The target is the catalytic subunit of molybdopterin synthase from Alphaproteobacteria, an enzyme that helps build the molybdenum cofactor. The site spans helices, loops and strands, mixing exposed hydrophobic side chains with charged ones.

Target sequence: MAVSVKVQTERFDAGALLDALTGRDSSCGAVASFTGQVRGGDDLVALELEHYPGVTEQALGRIADEAVRRWSLGEAVIIHRVGRMAVGEPIVFVGASAPHRRAALEATSFMIDILKTQAPFWKREHTSSGSHWVEPRPGDDEAASAWLAGEKESTA

The starting design is a 66-residue minibinder that lays two helices across this surface: MSEKERKRRLFRVLFKRLRKLLRIARRGGNKDAEEFLREEIEELLENADLYDPDKEFVKEVREELR

Computed backbone of the complex, before any changes:
Amino acid sequence: MAVSVKVQTERFDAGALLDALTGRDSSCGAVASFTGQVRGGDDLVALELEHYPGVTEQALGRIADEAVRRWSLGEAVIIHRVGRMAVGEPIVFVGASAPHRRAALEATSFMIDILKTQAPFWKREHTSSGSHWVEPRPGDDEAASAWLAGEKESTA
Amino acid sequence: MSEKERKRRLFRVLFKRLRKLLRIARRGGNKDAEEFLREEIEELLENADLYDPDKEFVKEVREELR
Repeated sequence: MAVSVKVQTERFDAGALLDALTGRDSSCGAVASFTGQVRGGDDLVALELEHYPGVTEQALGRIADEAVRRWSLGEAVIIHRVGRMAVGEPIVFVGASAPHRRAALEATSFMIDILKTQAPFWKREHTSSGSHWVEPRPGDDEAASAWLAGEKESTA
Repeated sequence: MSEKERKRRLFRVLFKRLRKLLRIARRGGNKDAEEFLREEIEELLENADLYDPDKEFVKEVREELR
């Protein structure tokens, strides 16, 4: 299948995921990837994510499917963690193989921008002084809207 | 705040974002994005009983998909 999506508690090996995308399709001259990780700051000790089993995976799957269609990707991969993750730990891997570099880079950016605003995850921050759920806000969709407006068609 | 209410609030935010994006796609004539966004909204509506949304809100969203 061209799309591989997983939500898991286990750490993933980003290097192994990138290697698996590399060299699988001789028609693809480019592979791009992104790894998100827990950024420190304030007194943050850990980030905790919850997802909605089934629903979150389907949303990620459709995001990856759209990227494959829009940029004619060879493969698209989204591996997302849930559970408690300490500062510095990886959260998400997104990867794309494509005929040329622009498509691979743009598709990777698209998938990250869309999933951050559209995939259902609940975020809880654990600090030295306590824990709290982060309130979702409706207004952070500028990057997603740029990708979905009519003036931004892929030219890969 | 209860777990159920917290989940309900997230899904309402997701619907608001998707509805805004759908309107943007329609204004721009981006039919592929429009179809993608319709599928996203439809999937969330199919799972409505998991987050127990306001019935009037669901009715309004369904009418926008037509």

All structures here are generated by a model, and the effects on binding are computed from them rather than measured. We compare each mutant with its parent, the best design so far. Mutations are always in the binder.

## Positions 36 and 44

What happens to binding when the binder carries Phe36 to Arg and Leu44 to Val? It is predicted to deteriorate sharply. In the parent's second helix, Phe36 rests against the target's Arg62, Ile63, Glu66 and Ile114, while Leu44 only grazes target Val55. The mutant cannot be placed reliably. Putting a charge against two isoleucines is a plausible cause, but the mutations are not tested separately.

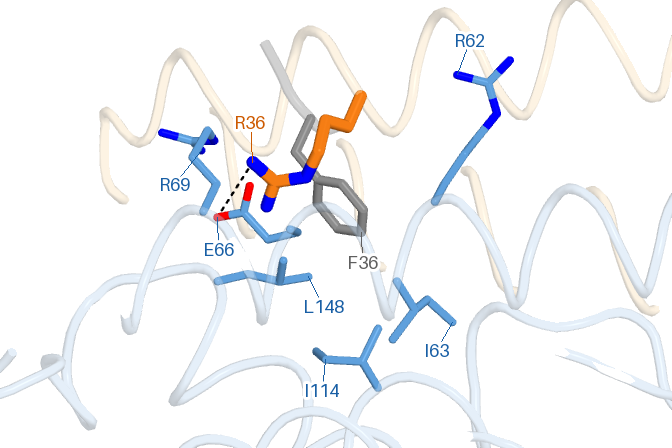
Phe36 to Arg, with the old side chain gray, the new one orange, and target residues including Arg62, Ile63, Glu66 and Ile114 blue. Here and below, any dashes link polar atoms that lie close in one sampled model; some don't hold up in repeat predictions, and the text doesn't count them.

## Position 33

Which binds more strongly, Ala33 to Gln or the parent? The parent does, by prediction. Both side chains touch target Leu148, but the mutant loses the hydrogen bond from binder Asn30 to that leucine's backbone, and binder Leu10 leaves target Pro136. The longer side chain may nudge the binder out of position.

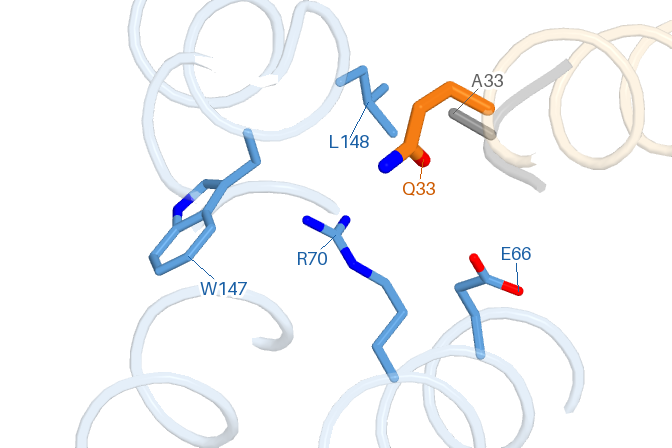
Ala33 to Gln beside target Glu66, Arg70, Trp147 and Leu148.

## Positions 30 and 33

Does binding get worse or better with Asn30 to His and Ala33 to Asp? Most likely neither, the model says, so the parent stays. Residue 30's hydrogen bond moves from the backbone of target Leu148 to that of Ala149, and Asp33 forms a salt bridge with target Arg70. Losses may offset this gain: binder Phe36 leaves target Ile63 and Ile114, and binder Arg6 gives up its salt bridge with target Glu50.

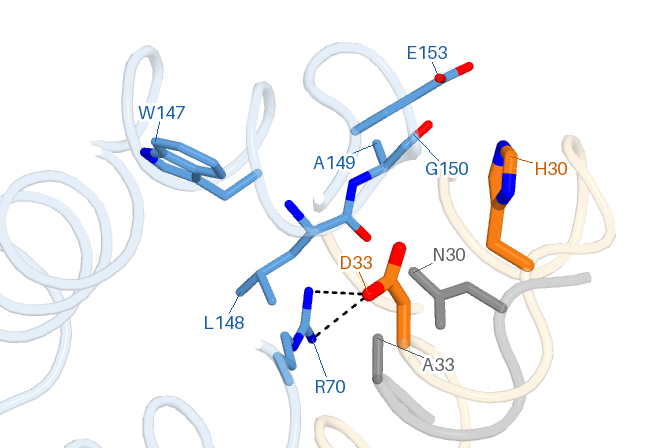
Asn30 to His and Ala33 to Asp near target Arg70, Leu148, Ala149 and Gly150.

## Positions 14 and 50

If we can afford only mutants that improve binding, does Leu14 to Thr with Leu50 to Lys qualify? It doesn't; predicted binding falls steeply. The parent's Leu14 lies against target Gln118 and Pro120, and its Leu50 against target Tyr52. With both made polar, no convincing complex emerges, perhaps because hydrophobic contact suffers on both helices at once.

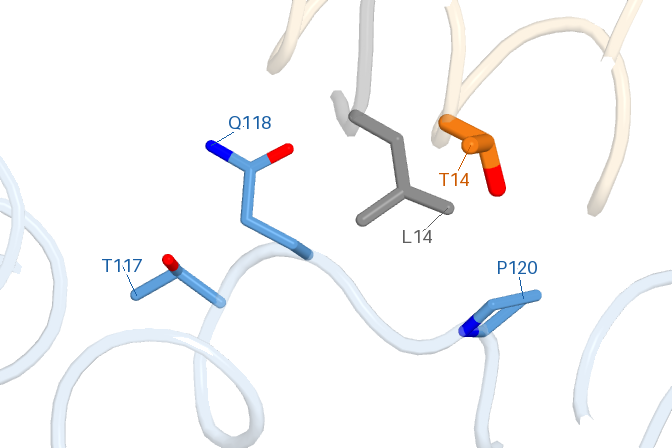
Leu14 to Thr beside target Thr117, Gln118 and Pro120.

## Position 13

Would Val13 to Ala hurt how the binder sticks? Yes, it is predicted to hurt. From the first helix, valine reaches the ring of target Pro136, which alanine hardly meets. Nothing else shifts, suggesting that this small hydrophobic contact is worth having.

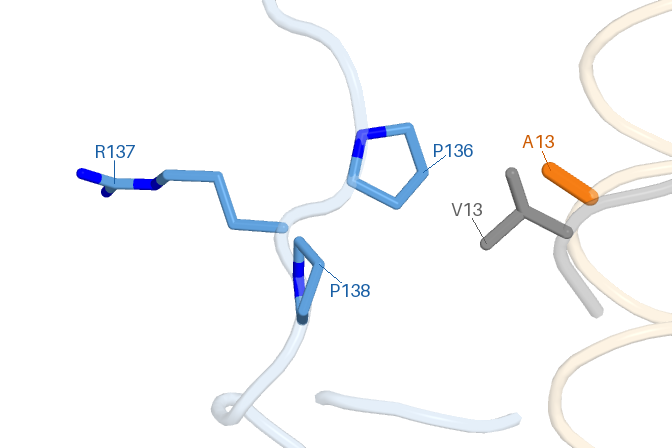
Val13 to Ala beside target Pro136, Arg137 and Pro138.

## Position 33 again

Is Ala33 to Val neutral for binding? No, it is computed to be highly detrimental. Alanine sits against target Leu148, whereas the valine mutant finds no dependable fit. Valine branches right beside the backbone, which may crowd this spot and is also less favorable in a helix.

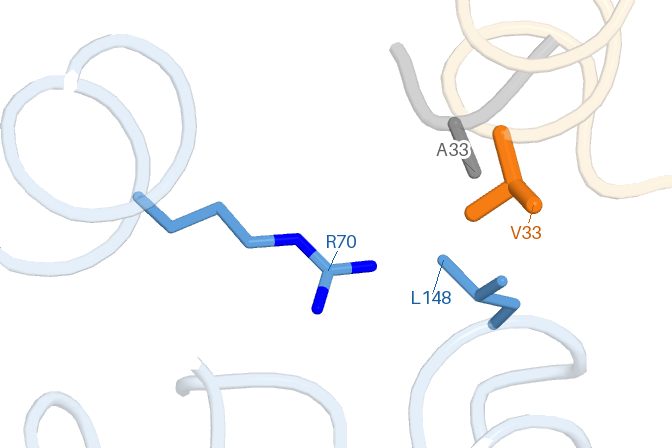
Ala33 to Val beside target Arg70 and Leu148.

## Position 17

What becomes of binding with Arg17 to Leu? It is expected to deteriorate greatly. This first-helix arginine donates hydrogen bonds to the backbone of target Thr117 and Arg137 and lies along Thr117 and Pro138. Leucine has neither the reach nor the donor groups, which probably explains why the model cannot settle on a bound arrangement.

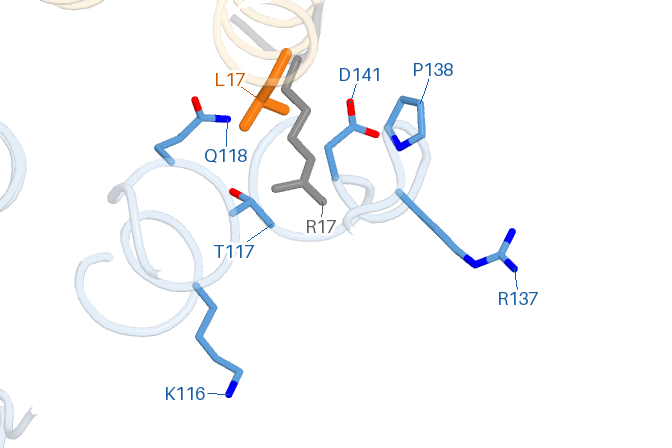
Arg17 to Leu, laid onto the parent's pose, near target Thr117, Arg137, Pro138 and Asp141.

## Positions 18 and 36

How does Leu18 to Ala with Phe36 to Ile rank against the parent? The parent is predicted to bind far more strongly. Its Leu18 touches target Gln118, and its Phe36 covers the patch around target Ile63 and Ile114. Both replacements are smaller and may leave gaps, but the mutant's placement is too uncertain to show that.

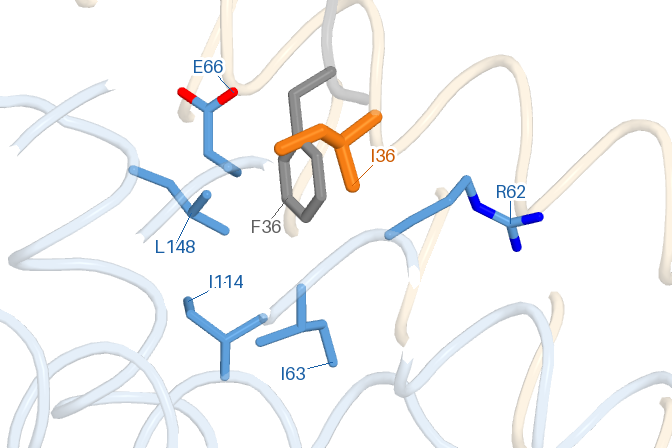
Phe36 to Ile among target Arg62, Ile63, Glu66 and Ile114.

## Positions 14 and 40

Can you tell whether binding gets worse or better with Leu14 to Phe and Glu40 to Gln? Much worse, according to the prediction, which yields no trustworthy pose. A ring may be too bulky where leucine meets target Gln118 and Pro120, and neutral glutamine cannot keep Glu40's salt bridge with target Arg62. Either could be responsible.

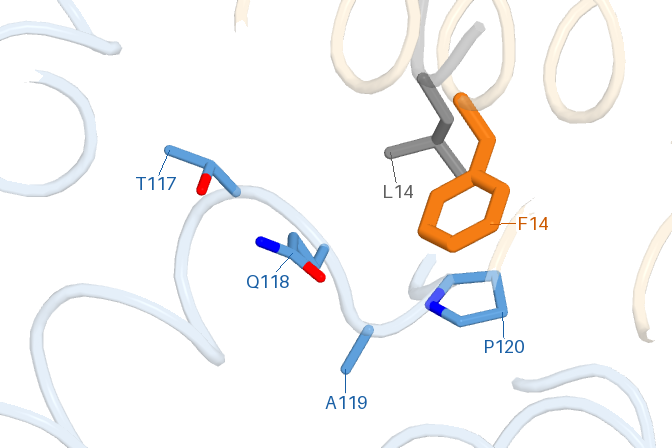
Leu14 to Phe beside target Thr117, Gln118, Ala119 and Pro120.

## Positions 33 and 36

On a budget reserved for improvements, does Ala33 to Leu with Phe36 to Tyr earn a place? It doesn't; modelled binding drops a long way, and the binder has no clear seat. Leucine adds bulk beside target Leu148, while tyrosine brings a hydroxyl toward the patch around target Ile63 and Ile114. Crowding at either spot is possible.

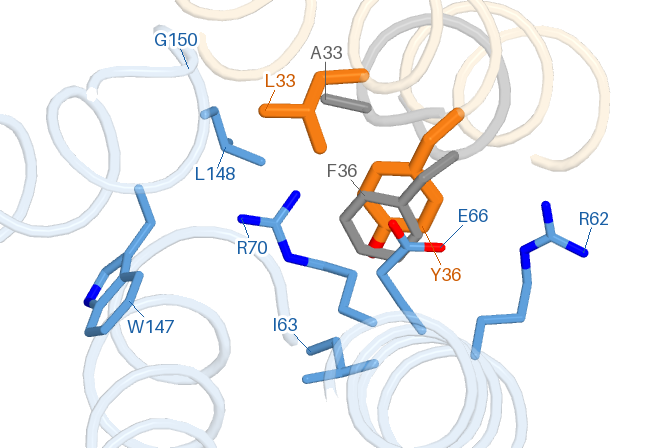
Ala33 to Leu and Phe36 to Tyr near target Ile63, Glu66, Arg70 and Leu148.

## Position 14

Would Leu14 to Ile weaken the binder's hold? Yes, that is the prediction. Isoleucine keeps the contact with target Pro120 but loses Gln118, and binder Leu10 slips off target Pro136. Leucine and isoleucine are the same size and both hydrophobic, so shape seems to matter here.

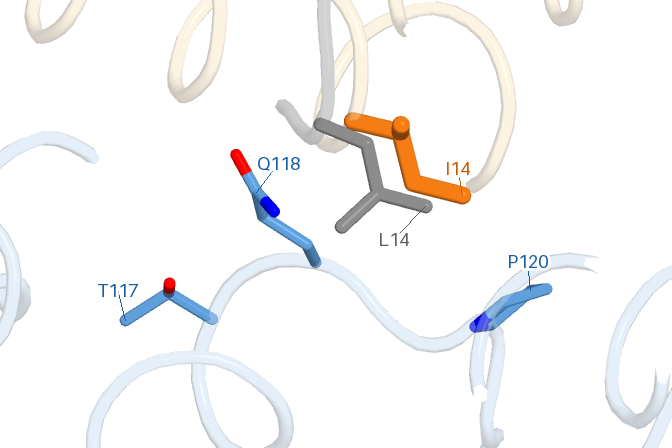
Leu14 to Ile beside target Thr117, Gln118 and Pro120.

## Position 32

Is Asp32 to Arg a neutral change? No, it is predicted to be beneficial, and this mutant becomes the parent. On the second helix, aspartate forms a salt bridge with target Arg69; arginine instead lies against that residue despite their like charges.

Elsewhere, binder Arg9 gains contact with target Glu135 and Pro136, and binder Val13 with target Arg137. Binder Glu3 no longer sits near the like charge of target Glu50, although binder Arg6 loses its salt bridge there and binder Phe36 leaves target Ile63. Local charge does not explain the gain, which may come from the binder settling differently.

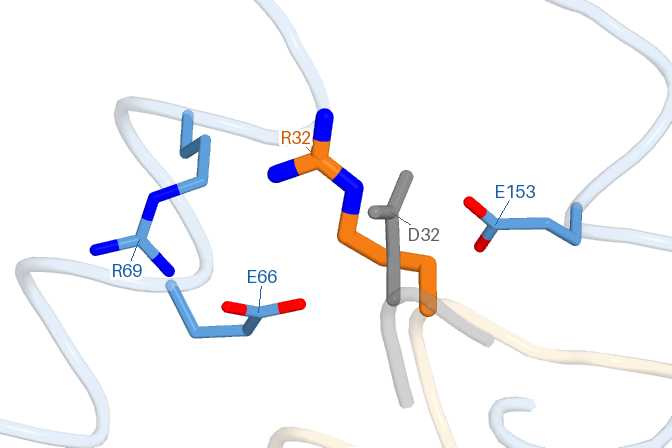
Asp32 to Arg near target Glu66, Arg69 and Glu153.

## Positions 6 and 50

What happens when this parent takes Arg6 to His and Leu50 to Tyr? Predicted binding deteriorates badly. Arg6 touches target Trp122 and Trp133, with a backbone hydrogen bond to the former; histidine keeps only Trp133. Tyrosine merely brushes target Tyr52, where leucine sat snugly, and binder Leu10 loses target Pro120. Both mutations may loosen the fit.

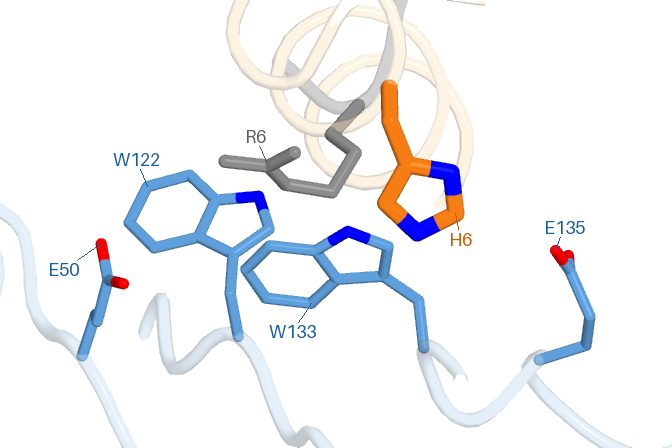
Arg6 to His near target Glu50, Trp122, Trp133 and Glu135.

## Positions 6 and 20

Which holds the target more strongly, the parent or Arg6 to Trp with Lys20 to Leu? The parent, by a wide computed margin. Tryptophan touches target Trp133 and Glu135 but, like histidine, lets go of Trp122. Leu20 cannot keep lysine's salt bridge with target Asp141. The repeated loss suggests Arg6 matters, though neither mutant isolates it.

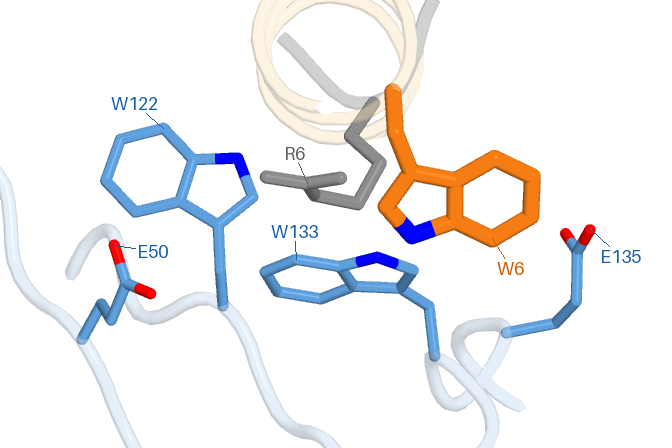
Arg6 to Trp near target Glu50, Trp122, Trp133 and Glu135.

## Positions 33 and 46

Is binding worse or better with Ala33 to Ser and Glu46 to Ala? Better, the model predicts, and both mutations join Arg32 in the parent. Serine keeps alanine's contact with target Leu148 and adds hydrogen bonds to that residue's backbone and to target Arg70. Binder Phe36 and Glu39 also pick up target Ile114 and Arg62, respectively.

Residue 46 has no lasting contact with the target before or after. Serine is therefore the tempting explanation, but Ala46 could help by stabilizing the helix or removing a charge, so the credit stays with the pair.

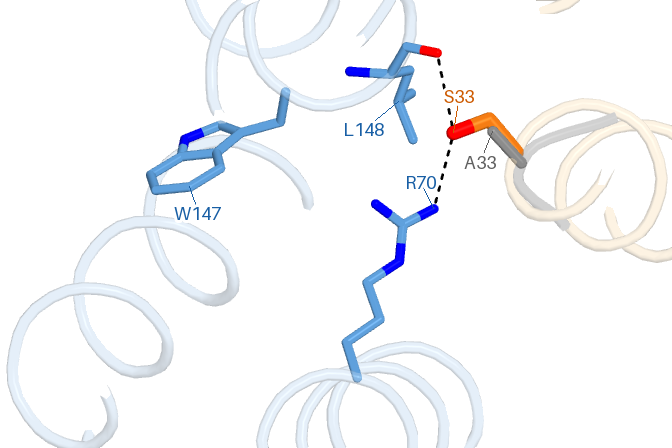
Ala33 to Ser beside target Arg70, Trp147 and Leu148.

## Position 10

If we pay only for stronger binding, does Leu10 to His qualify? It doesn't; expected binding goes far down. Leucine nestles among target Pro120, Trp122 and Pro136. Histidine gains hydrogen bonds to target Tyr52 and Trp122 but loses Pro136. Binder Arg6 also loses its hydrogen bond to target Trp122, and binder Arg9 its salt bridge with target Glu135. New polar bonds apparently cannot repay the lost fit.

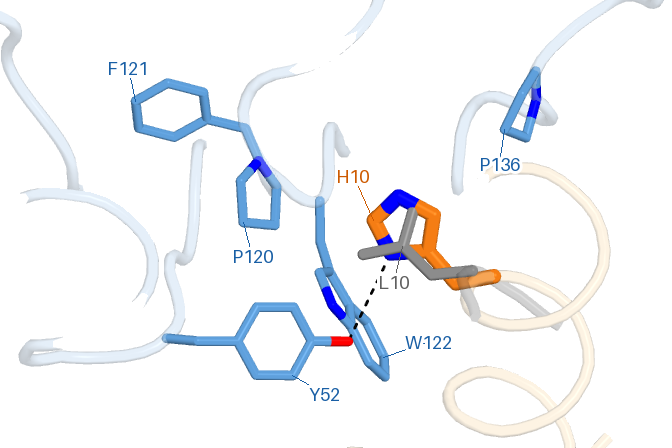
Leu10 to His among target Tyr52, Pro120, Trp122 and Pro136.

## Back to position 33

Would Ser33 to Thr hurt binding? Yes, it is expected to. Threonine retains serine's hydrogen bonds and adds one to target Glu151, yet binder Phe36 leaves target Ile114 and binder Lys20 sits less closely against target Asp141. As with valine, a branch near the backbone may take up too much room.

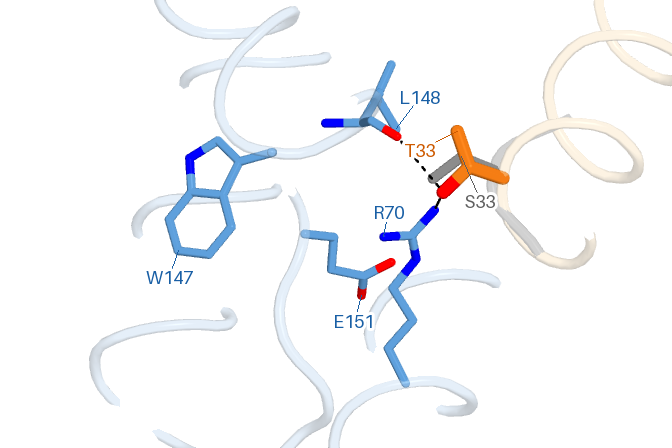
Ser33 to Thr beside target Arg70, Trp147, Leu148 and Glu151.

## Position 21

Is Leu21 to Phe neutral as far as binding goes? No, it is modelled as detrimental. The ring keeps leucine's contacts with target Ala144, Ser145 and Leu148 and extends to Thr117 and Asp141. However, binder Arg17 trades its hydrogen bond to the backbone of target Thr117 for a salt bridge with Asp141. The larger residue may gain surface at its neighbors' expense.

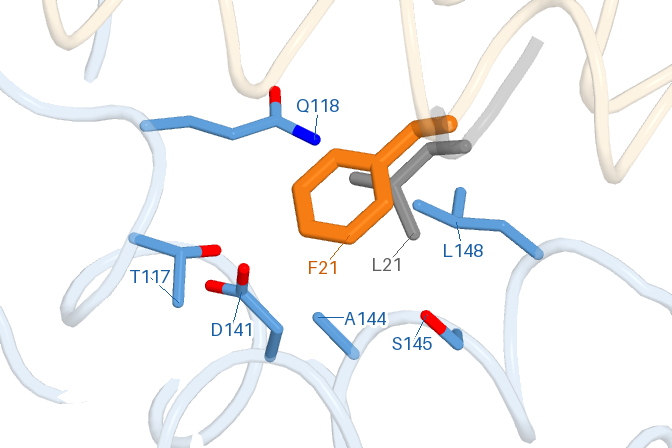
Leu21 to Phe among target Thr117, Asp141, Ala144, Ser145 and Leu148.

## Back to position 14

What does Leu14 to Glu do to binding? It is predicted to weaken it severely, leaving no credible bound structure. Where leucine covers target Gln118 and Pro120, glutamate would probably have to shed water without a positive partner. This agrees with the other replacements here in suggesting a need for both leucine's shape and its hydrophobicity.

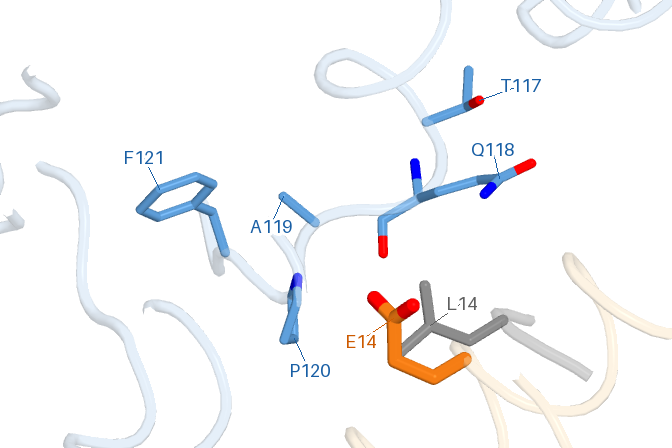
Leu14 to Glu beside target Thr117, Gln118, Pro120 and Phe121.

## What the target wants

The best design carries Asp32 to Arg, Ala33 to Ser and Glu46 to Ala. It is predicted to bind far better than the starting design, and its interface is modelled with confidence.

Final sequence: MSEKERKRRLFRVLFKRLRKLLRIARRGGNKRSEEFLREEIEELLANADLYDPDKEFVKEVREELR

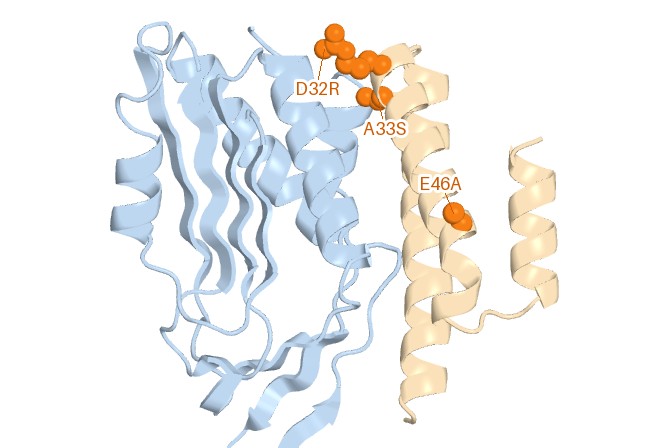
The final complex, with the target pale blue, the binder pale orange, and the side chains that differ from the start as orange spheres.

Along the binder's first helix, the predictions favor well-fitted aliphatic side chains: Leu10, Val13 and Leu14 against the target's proline-bearing loops, and Leu21 near target Leu148. They also favor Arg17 reaching the target's backbone. Arg6 by target Trp122 and Lys20 by target Asp141 look useful, though that evidence comes from paired mutations.

On the second helix, they favor arginine over aspartate at 32 and a small residue at 33, with hydrogen-bonding serine doing best in the company of Ala46. Paired mutations also suggest keeping Phe36 against target Ile114, Glu40 opposite target Arg62, and Leu50 against target Tyr52.

The predictions argue against bulk or branching near the backbone at binder position 33, polar groups at 10 and 14, a smaller residue at 13, and a larger one at 21. An added hydrogen bond or contact offers little assurance on this target when it disturbs those already in place.